A nanobody against a bacterial four-helix bundle, swap by swap

The starting design is a 124-residue nanobody that sits against a bacterial four-helix bundle protein, using its three binding loops (CDR1, CDR2 and CDR3) and part of its framework. All structures and binding effects here are computed predictions, with nothing measured.

The target: MVAWKVAVDLVESIYRLTMRFPEQERFGLTAQIRRAAVSVPSNIAEGAGRIGDREFVRFLGIARGSLSELETQLHIAKRLGYIDDYESVEGLVGRLFGLIGGLIKHTNKRIQE

The starting binder: QVQLVESGGGLVQAGGSLRLSCAASERLSNFSDMGWFRQAPGKEREFVAAIDISIGYPDYADSVKGRFTISRDNNKNTISLQMNSLKPEDTAVYYCAALKPIDGSSTPRAEYHWGQGTQVTVSS

Structure prediction before any mutation:
Amino acid sequence: MVAWKVAVDLVESIYRLTMRFPEQERFGLTAQIRRAAVSVPSNIAEGAGRIGDREFVRFLGIARGSLSELETQLHIAKRLGYIDDYESVEGLVGRLFGLIGGLIKHTNKRIQE
Amino acid sequence: QVQLVESGGGLVQAGGSLRLSCAASERLSNFSDMGWFRQAPGKEREFVAAIDISIGYPDYADSVKGRFTISRDNNKNTISLQMNSLKPEDTAVYYCAALKPIDGSSTPRAEYHWGQGTQVTVSS
């Protein structure tokens, strides 16, 4: 599943990016960003492992929520001066929104059939 | 009602080693992060080491990199800190700490839990 693979790539990038954050943030923003990032592929996989298209859509919704949370936290990190250039991470976030959105639309069509 | 209990502190000569342990009253999987902080007399509490519980990713303060190693044991609900090549500057009270998420999400709403601390004294 492409969405899952892109989400795992995002997690790797987030861990590398947050290694440079101040030590004071380790139990603050660093922990929050890493947790939001890991939640995205985890919920995609959970939804794919469950029976039925309605459950899949539910977990894809949770994954999308976690991705939105991560996007906000990255914006905060940029405003605080913790990151300078994160275009590759920003690109992965944007691509992943599109992939999750497409999966939701496709799966909803199947439910309505 | 989370309890964190440190052990393994003591007096050691410079260059020596100690292993700290922190036992949690709950399963480690209930926490997002656990780690160690330290406070020397008259100084602010500072970060030492932490571990991400879900995937086991460790982080270290620059002052301890290469000398200290954090680990976890899910079966015993403990984390440990192996401290090698100890220096007098490592003398401090070492506190175990944990983050427990509220509502099961990655929100900023997490409970902070602290142990009572264990004294580490490194003599020259």

Numbering is sequential along each chain and follows no antibody scheme. The target's Phe27, on a loop, is surrounded by binder residues Asp33, Phe37, Ala97, Leu99 and Tyr112. Next door, the target's Arg26 forms salt bridges with the binder's Asp33 and Asp59, the latter also pairing with target Arg34. CDR2 meets the target's Tyr15 through Asp52, Ile55 and Tyr57.

Every swap is made in the binder. Each mutant is built from and compared with the reference, meaning the best design so far.

1. Does swapping serine 54 to valine and serine 105 to tyrosine leave affinity intact? Yes, predicted affinity is about the same. Val54 in CDR2 grazes the target's Val38, as the serine did, while Tyr105 in CDR3 gains only a glancing contact with the target's Ile62. Both seem too peripheral to matter much, and neither is kept.

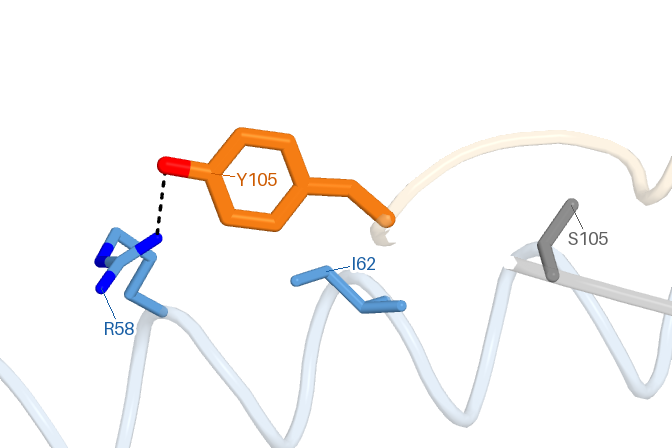
Serine 105 to tyrosine, with the old side chain in gray, the new one in orange and target residues Arg58 and Ile62 in blue. Dashes in these pictures mark polar contacts in a single prediction; the text goes by what most predictions agree on, which may be fewer bonds.

2. Would serine 32 to alanine, aspartate 33 to serine and aspartate 52 to isoleucine help or hurt the interaction? Hurt, and badly, in the prediction. The mutant cannot be placed reliably on the target. Asp33 had a salt bridge to the target's Arg26 and Asp52 a hydrogen bond to its Tyr15, and neither replacement can supply the same bond, which is a likely cause.

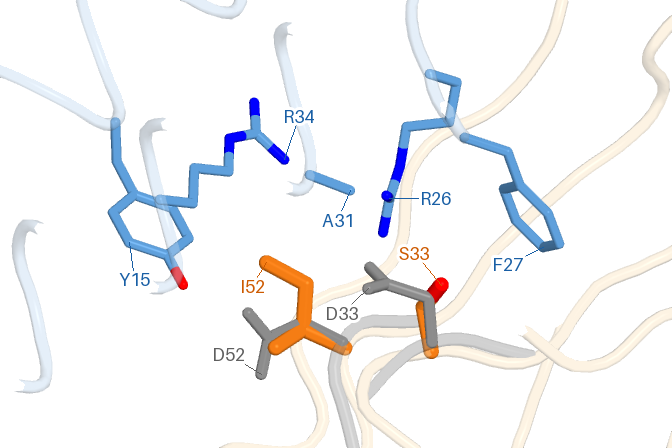
Aspartate 52 to isoleucine and aspartate 33 to serine, with target Tyr15, Arg26 and Phe27.

3. How should a mutant with aspartate 52 to phenylalanine and tyrosine 57 to leucine rank? Far below the reference in predicted binding. No convincing complex emerges. Phenylalanine cannot reproduce the hydrogen bond to the target's Tyr15, and leucine lacks the flat ring that lay against target Tyr15 and Arg34. Either loss could be responsible.

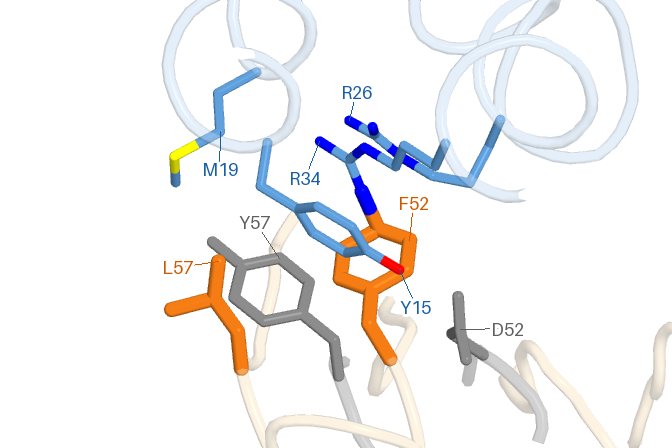
Aspartate 52 to phenylalanine and tyrosine 57 to leucine, with target Tyr15, Met19, Arg26 and Arg34.

4. Is aspartate 33 to arginine with isoleucine 55 to arginine an upgrade? No, a large predicted downgrade. The binder's position becomes uncertain. Arg33 would put a positive charge beside the target's positive Arg26, plausibly turning attraction into repulsion, while Arg55 replaces a compact hydrophobic neighbor of the target's Tyr15.

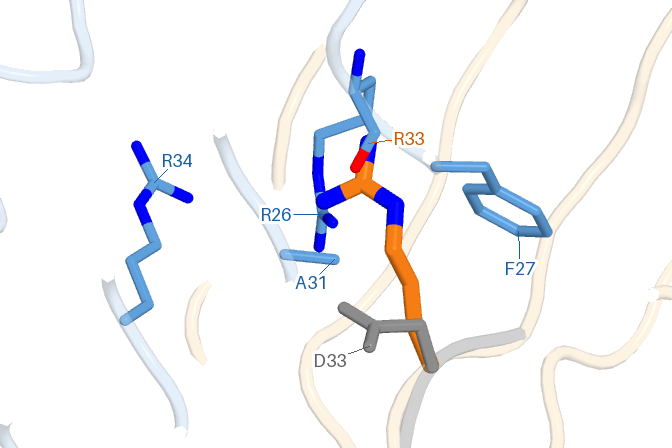
Aspartate 33 to arginine, with target Arg26, Phe27, Ala31 and Arg34.

5. Do leucine 99 to methionine, serine 105 to tryptophan and serine 106 to tyrosine make the binder less effective? Yes, it is predicted to bind less well. Met99 still meets the target's Phe27 and adds its Ala31, while the new aromatics only skim target Arg35 and Ser66. Elsewhere, binder Pro108 gains a backbone hydrogen bond to that arginine, but binder Tyr57 loses its packing against target Arg34. This mixed picture does not clearly explain the drop.

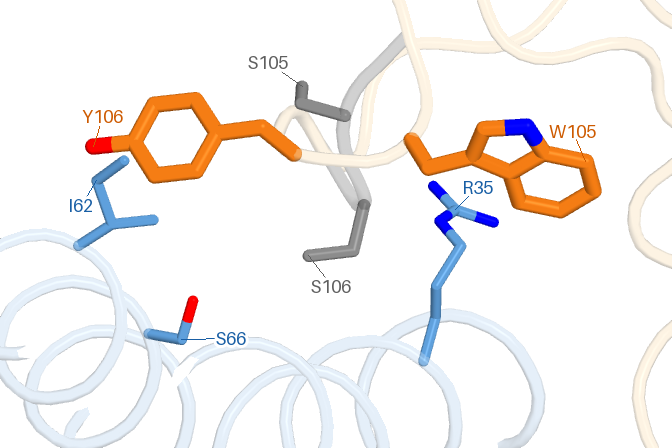
Serine 106 to tyrosine and serine 105 to tryptophan, with target Arg35, Ile62 and Ser66.

6. Does affinity survive serine 32 to threonine and alanine 97 to glutamine? No, predicted affinity drops sharply. There is no dependable pose to inspect. Ser32 only brushed the target's Arg35, whereas Ala97 sat against its Phe27, where a longer, polar glutamine may not fit.

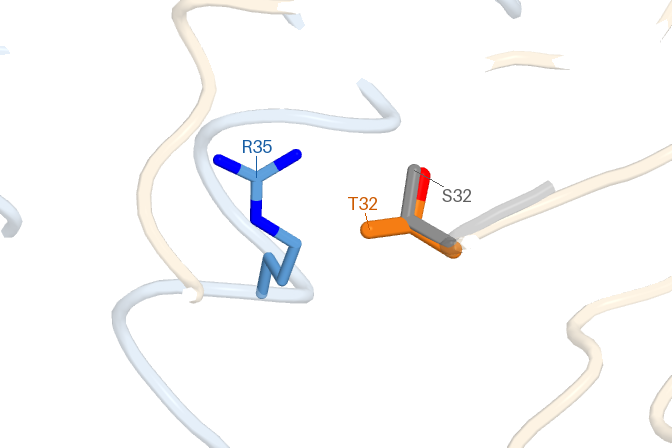
Serine 32 to threonine, with target Arg35.

7. Would isoleucine 55 to leucine, tyrosine 57 to arginine and alanine 97 to phenylalanine help or hurt? They are predicted to hurt a great deal. With the binding mode unresolved, all three are suspects. Leu55 changes the shape offered to the target's Tyr15, Arg57 brings like charge toward its Arg34, and Phe97 may crowd its Phe27.

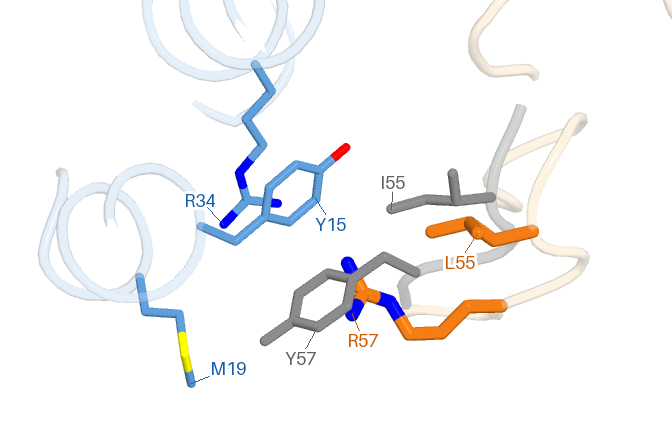
Tyrosine 57 to arginine and isoleucine 55 to leucine, with target Tyr15, Met19 and Arg34.

8. Where does serine 54 to alanine with serine 106 to asparagine rank? Level with the reference in computed binding. Ala54 retains a faint contact with the target's Val38, and Asn106 gives up an equally faint one with its Glu69. Apparently little was at stake, and the starting design remains the reference.

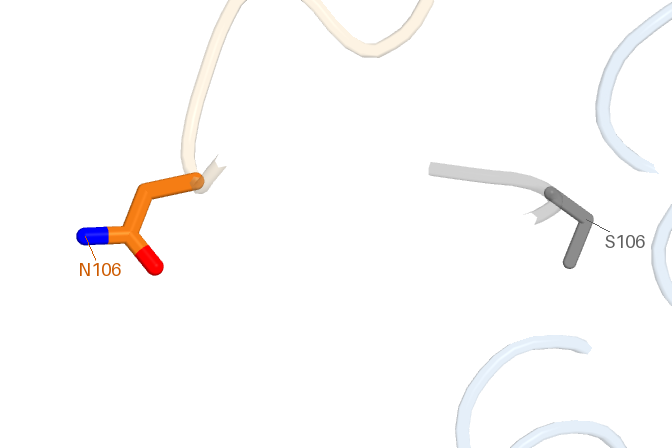
Serine 106 to asparagine, with no target residue near enough to be drawn.

9. Are alanine 50 to histidine, isoleucine 55 to leucine and threonine 107 to arginine an upgrade? No, a steep downgrade in modelled binding. The mutant finds no trustworthy fit. Histidine may be too bulky where Ala50 lay against the target's Arg26, and Arg107 could be repelled by the target's Arg35, although target Glu69 is also close. Leu55, shared with mutant 7, could contribute too.

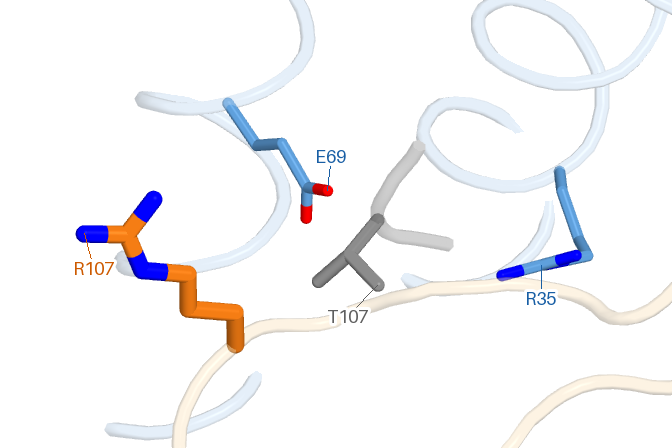
Threonine 107 to arginine, with target Arg35 and Glu69.

10. Do aspartate 33 to leucine, serine 54 to arginine and tyrosine 57 to tryptophan render the binder less effective? Yes, far less, by prediction. The complex is again poorly defined. Leucine is roughly aspartate's size but has no charge to pair with the target's Arg26. The two larger CDR2 side chains may add problems of their own.

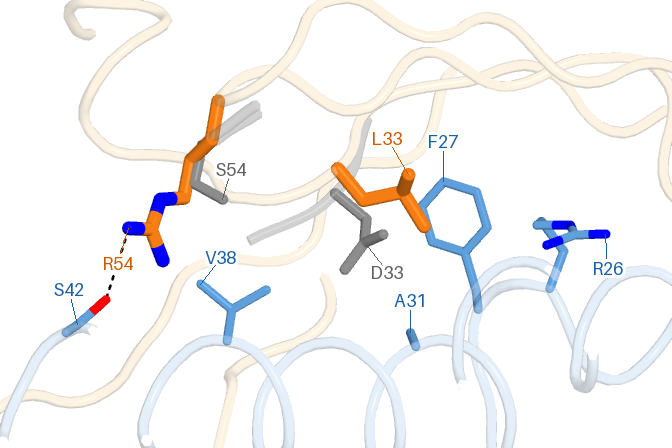
Aspartate 33 to leucine and serine 54 to arginine, with target Arg26, Phe27, Val38 and Ser42.

11. Do tyrosine 57 to phenylalanine, proline 58 to threonine and serine 106 to threonine leave affinity unchanged? No, predicted affinity actually increases. Phe57 keeps the ring's contacts with the target's Tyr15 and Arg34 and adds its Met19, a hydrophobic neighbor that may prefer a ring without a hydroxyl. Thr106 now rests against the target's Ile62. Binder position 58 has no consistent contact before or after, though losing proline could relax the loop. The credit cannot be divided, and all three swaps enter the new reference.

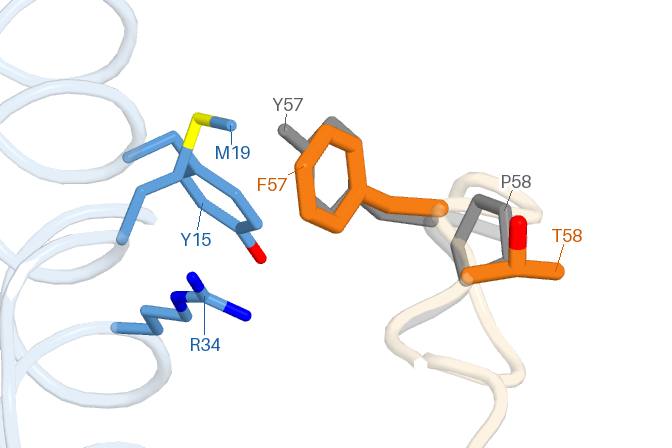
Tyrosine 57 to phenylalanine and proline 58 to threonine, with target Tyr15, Met19 and Arg34.

12. Would arginine 109 to glycine and tyrosine 112 to glutamate help or hurt? Help, according to the prediction. The contacts do not explain why. Tyr112 lay against the target's Phe27 and hydrogen-bonded to its backbone, whereas Glu112 hardly reaches it. Gly109 simply preserves a backbone hydrogen bond to the target's Arg35. Perhaps a more negative CDR3 suits this arginine-rich surface. Both swaps are carried forward into the reference.

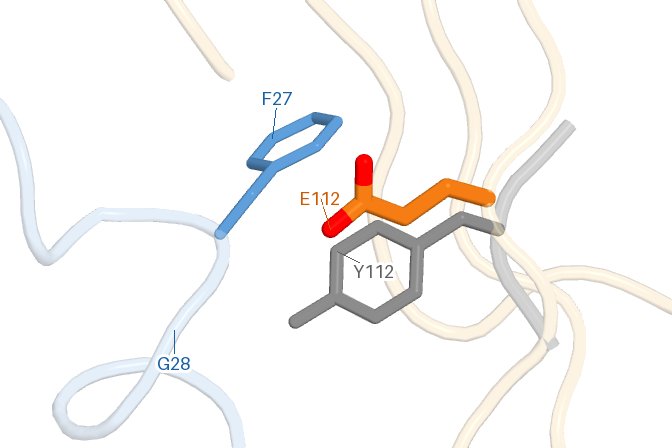
Tyrosine 112 to glutamate, with target Phe27 and Gly28.

13. How does a mutant with aspartate 33 to glutamine, phenylalanine 57 to asparagine and threonine 107 to tryptophan rank? Far below the reference in expected binding. It has no well-defined placement. Likely reasons are the missing charge opposite the target's Arg26 and the missing ring against its Tyr15, Met19 and Arg34. Tryptophan also adds bulk where the backbone of Thr107 bonds to target Arg35.

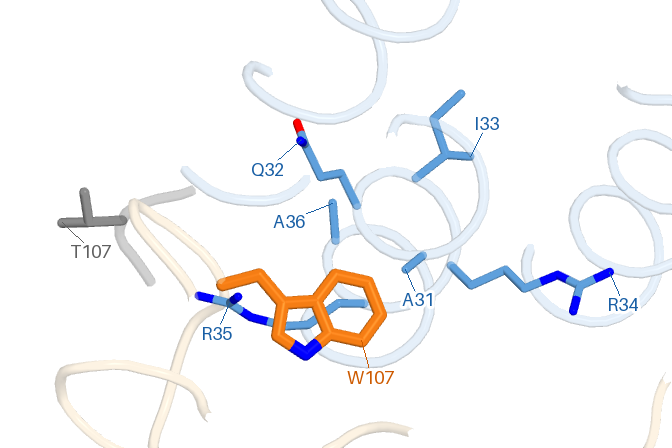
Threonine 107 to tryptophan, with target residues Ala31 through Ala36.

14. Is asparagine 30 to serine with threonine 107 to alanine an upgrade? No, more of a predicted sidegrade. Neither side chain at binder position 30 engages the target steadily. Ala107 keeps the hydrogen bond to the target's Arg35, which comes from the binder's backbone and so appears not to need threonine. The reference stays as it is.

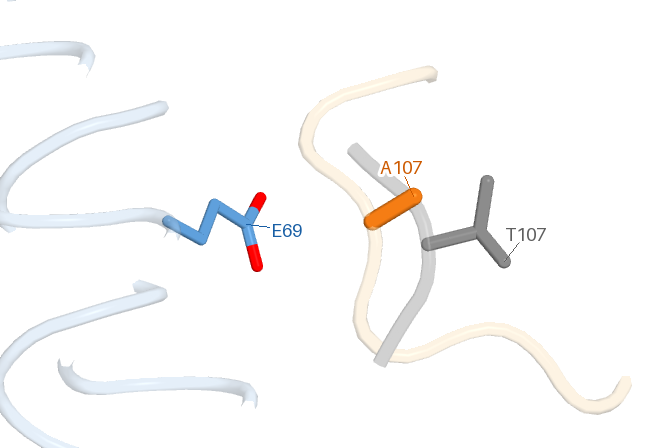
Threonine 107 to alanine, with target Glu69.

15. Do leucine 99 to phenylalanine and alanine 110 to threonine make the binder less effective? Yes, modelled binding is much worse. No reliable arrangement is found. Leu99 helped enclose the target's Phe27, and a rigid ring may overfill that space. Ala110 had only a marginal contact with the target's Arg35, but its swap cannot be ruled out.

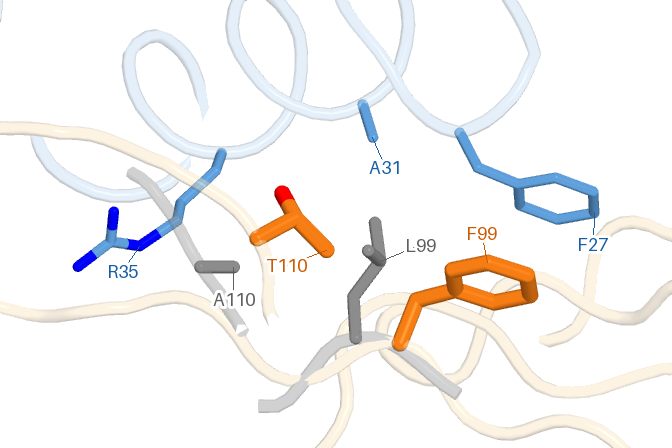
Leucine 99 to phenylalanine and alanine 110 to threonine, with target Phe27, Ala31 and Arg35.

16. Is affinity intact after phenylalanine 57 to tyrosine, leucine 99 to valine and proline 108 to tryptophan? No, predicted affinity drops. Trp108 adds a hydrogen bond to the existing contact with the target's Glu69, and Val99 still meets target Phe27, now joined by binder Ala50. However, Tyr57 keeps only the target's Tyr15, losing its Met19 and Arg34. Backbone hydrogen bonds from binder Asp62 to target Glu23 and from binder Thr107 to target Arg35 also disappear. The losses seem to outweigh the gains.

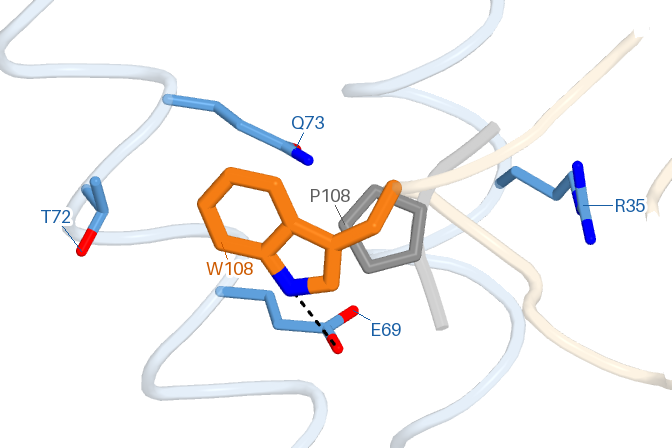
Proline 108 to tryptophan, with target Arg35, Glu69, Thr72 and Gln73.

17. Would aspartate 33 to serine and leucine 99 to isoleucine help or hurt? Hurt severely, in the computed result. The mutant settles into no credible pose. Serine cannot form the salt bridge to the target's Arg26, and isoleucine branches closer to the backbone than leucine, which may spoil the fit around target Phe27.

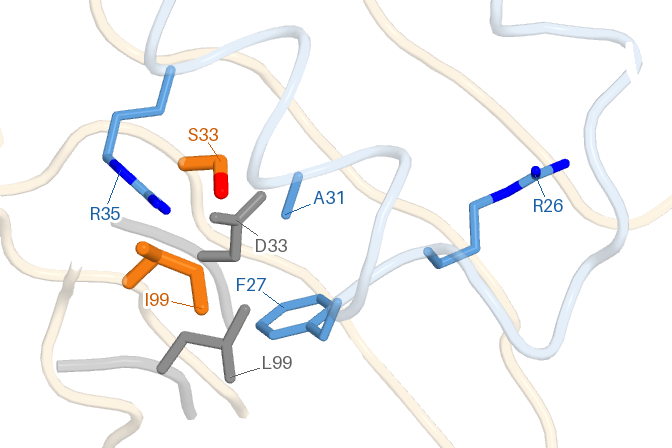
Leucine 99 to isoleucine and aspartate 33 to serine, with target Arg26, Phe27, Ala31 and Arg35.

18. Where should aspartate 33 to threonine, aspartate 52 to alanine and proline 108 to serine put the binder? Far below the reference in predicted binding. Its placement is too uncertain to read new contacts. The swaps remove side chains that engaged the target's Arg26, Tyr15 and Glu69, respectively. As in mutant 2, losing both aspartates is a plausible cause.

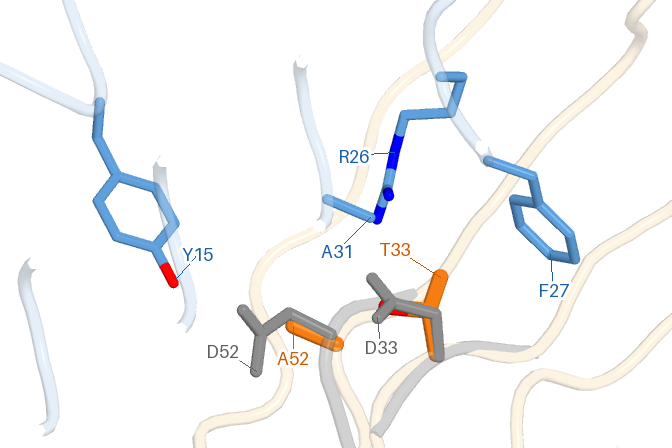
Aspartate 33 to threonine and aspartate 52 to alanine, with target Tyr15, Arg26, Phe27 and Ala31.

The best design overall is mutant 12, which has a confidently modelled interface and is predicted to bind far better than the start. It carries tyrosine 57 to phenylalanine, proline 58 to threonine, serine 106 to threonine, arginine 109 to glycine and tyrosine 112 to glutamate.

Its sequence: QVQLVESGGGLVQAGGSLRLSCAASERLSNFSDMGWFRQAPGKEREFVAAIDISIGFTDYADSVKGRFTISRDNNKNTISLQMNSLKPEDTAVYYCAALKPIDGSTTPGAEEHWGQGTQVTVSS

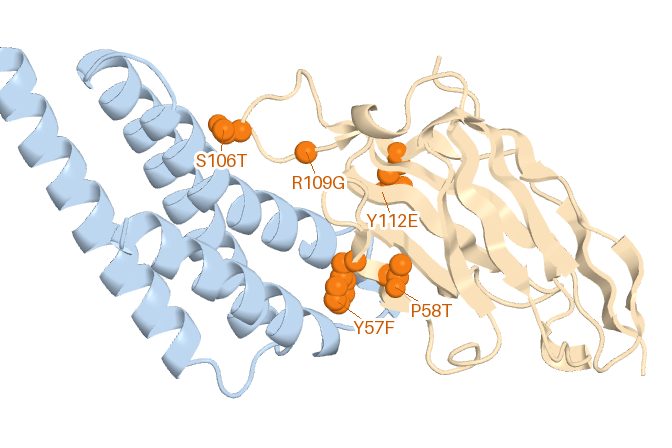
The whole final complex, with the target in pale blue, the binder in pale orange and side chains that differ from the start as orange spheres.

So what does this target want? The predictions favor a binder with aspartates at 33 and 59 facing the target's arginines, and another at 52 bonding to target Tyr15. Every mutant lacking Asp33 or Asp52 fares far worse, though always alongside other swaps. The case for Asp59 rests on its contacts alone.

They also favor a close hydrophobic fit. Binder Phe37, Ala97 and Leu99 enclose the target's Phe27, while binder Phe47 and the small Ala50 flank its Arg26. Binder Ile55 and an aromatic ring at 57 cover target Tyr15, with phenylalanine the apparent preference because it also reaches target Met19. In CDR3, positions 107 and 109 hold the target's Arg35 through their backbones and tolerate small side chains, while Pro108 leans on target Glu69.

The predictions argue against adding positive charge near the target's arginines, enlarging binder positions 50 or 97, or reshaping Leu99. Binder positions 30, 54 and 105 accept some changes, but show no predicted gain from them.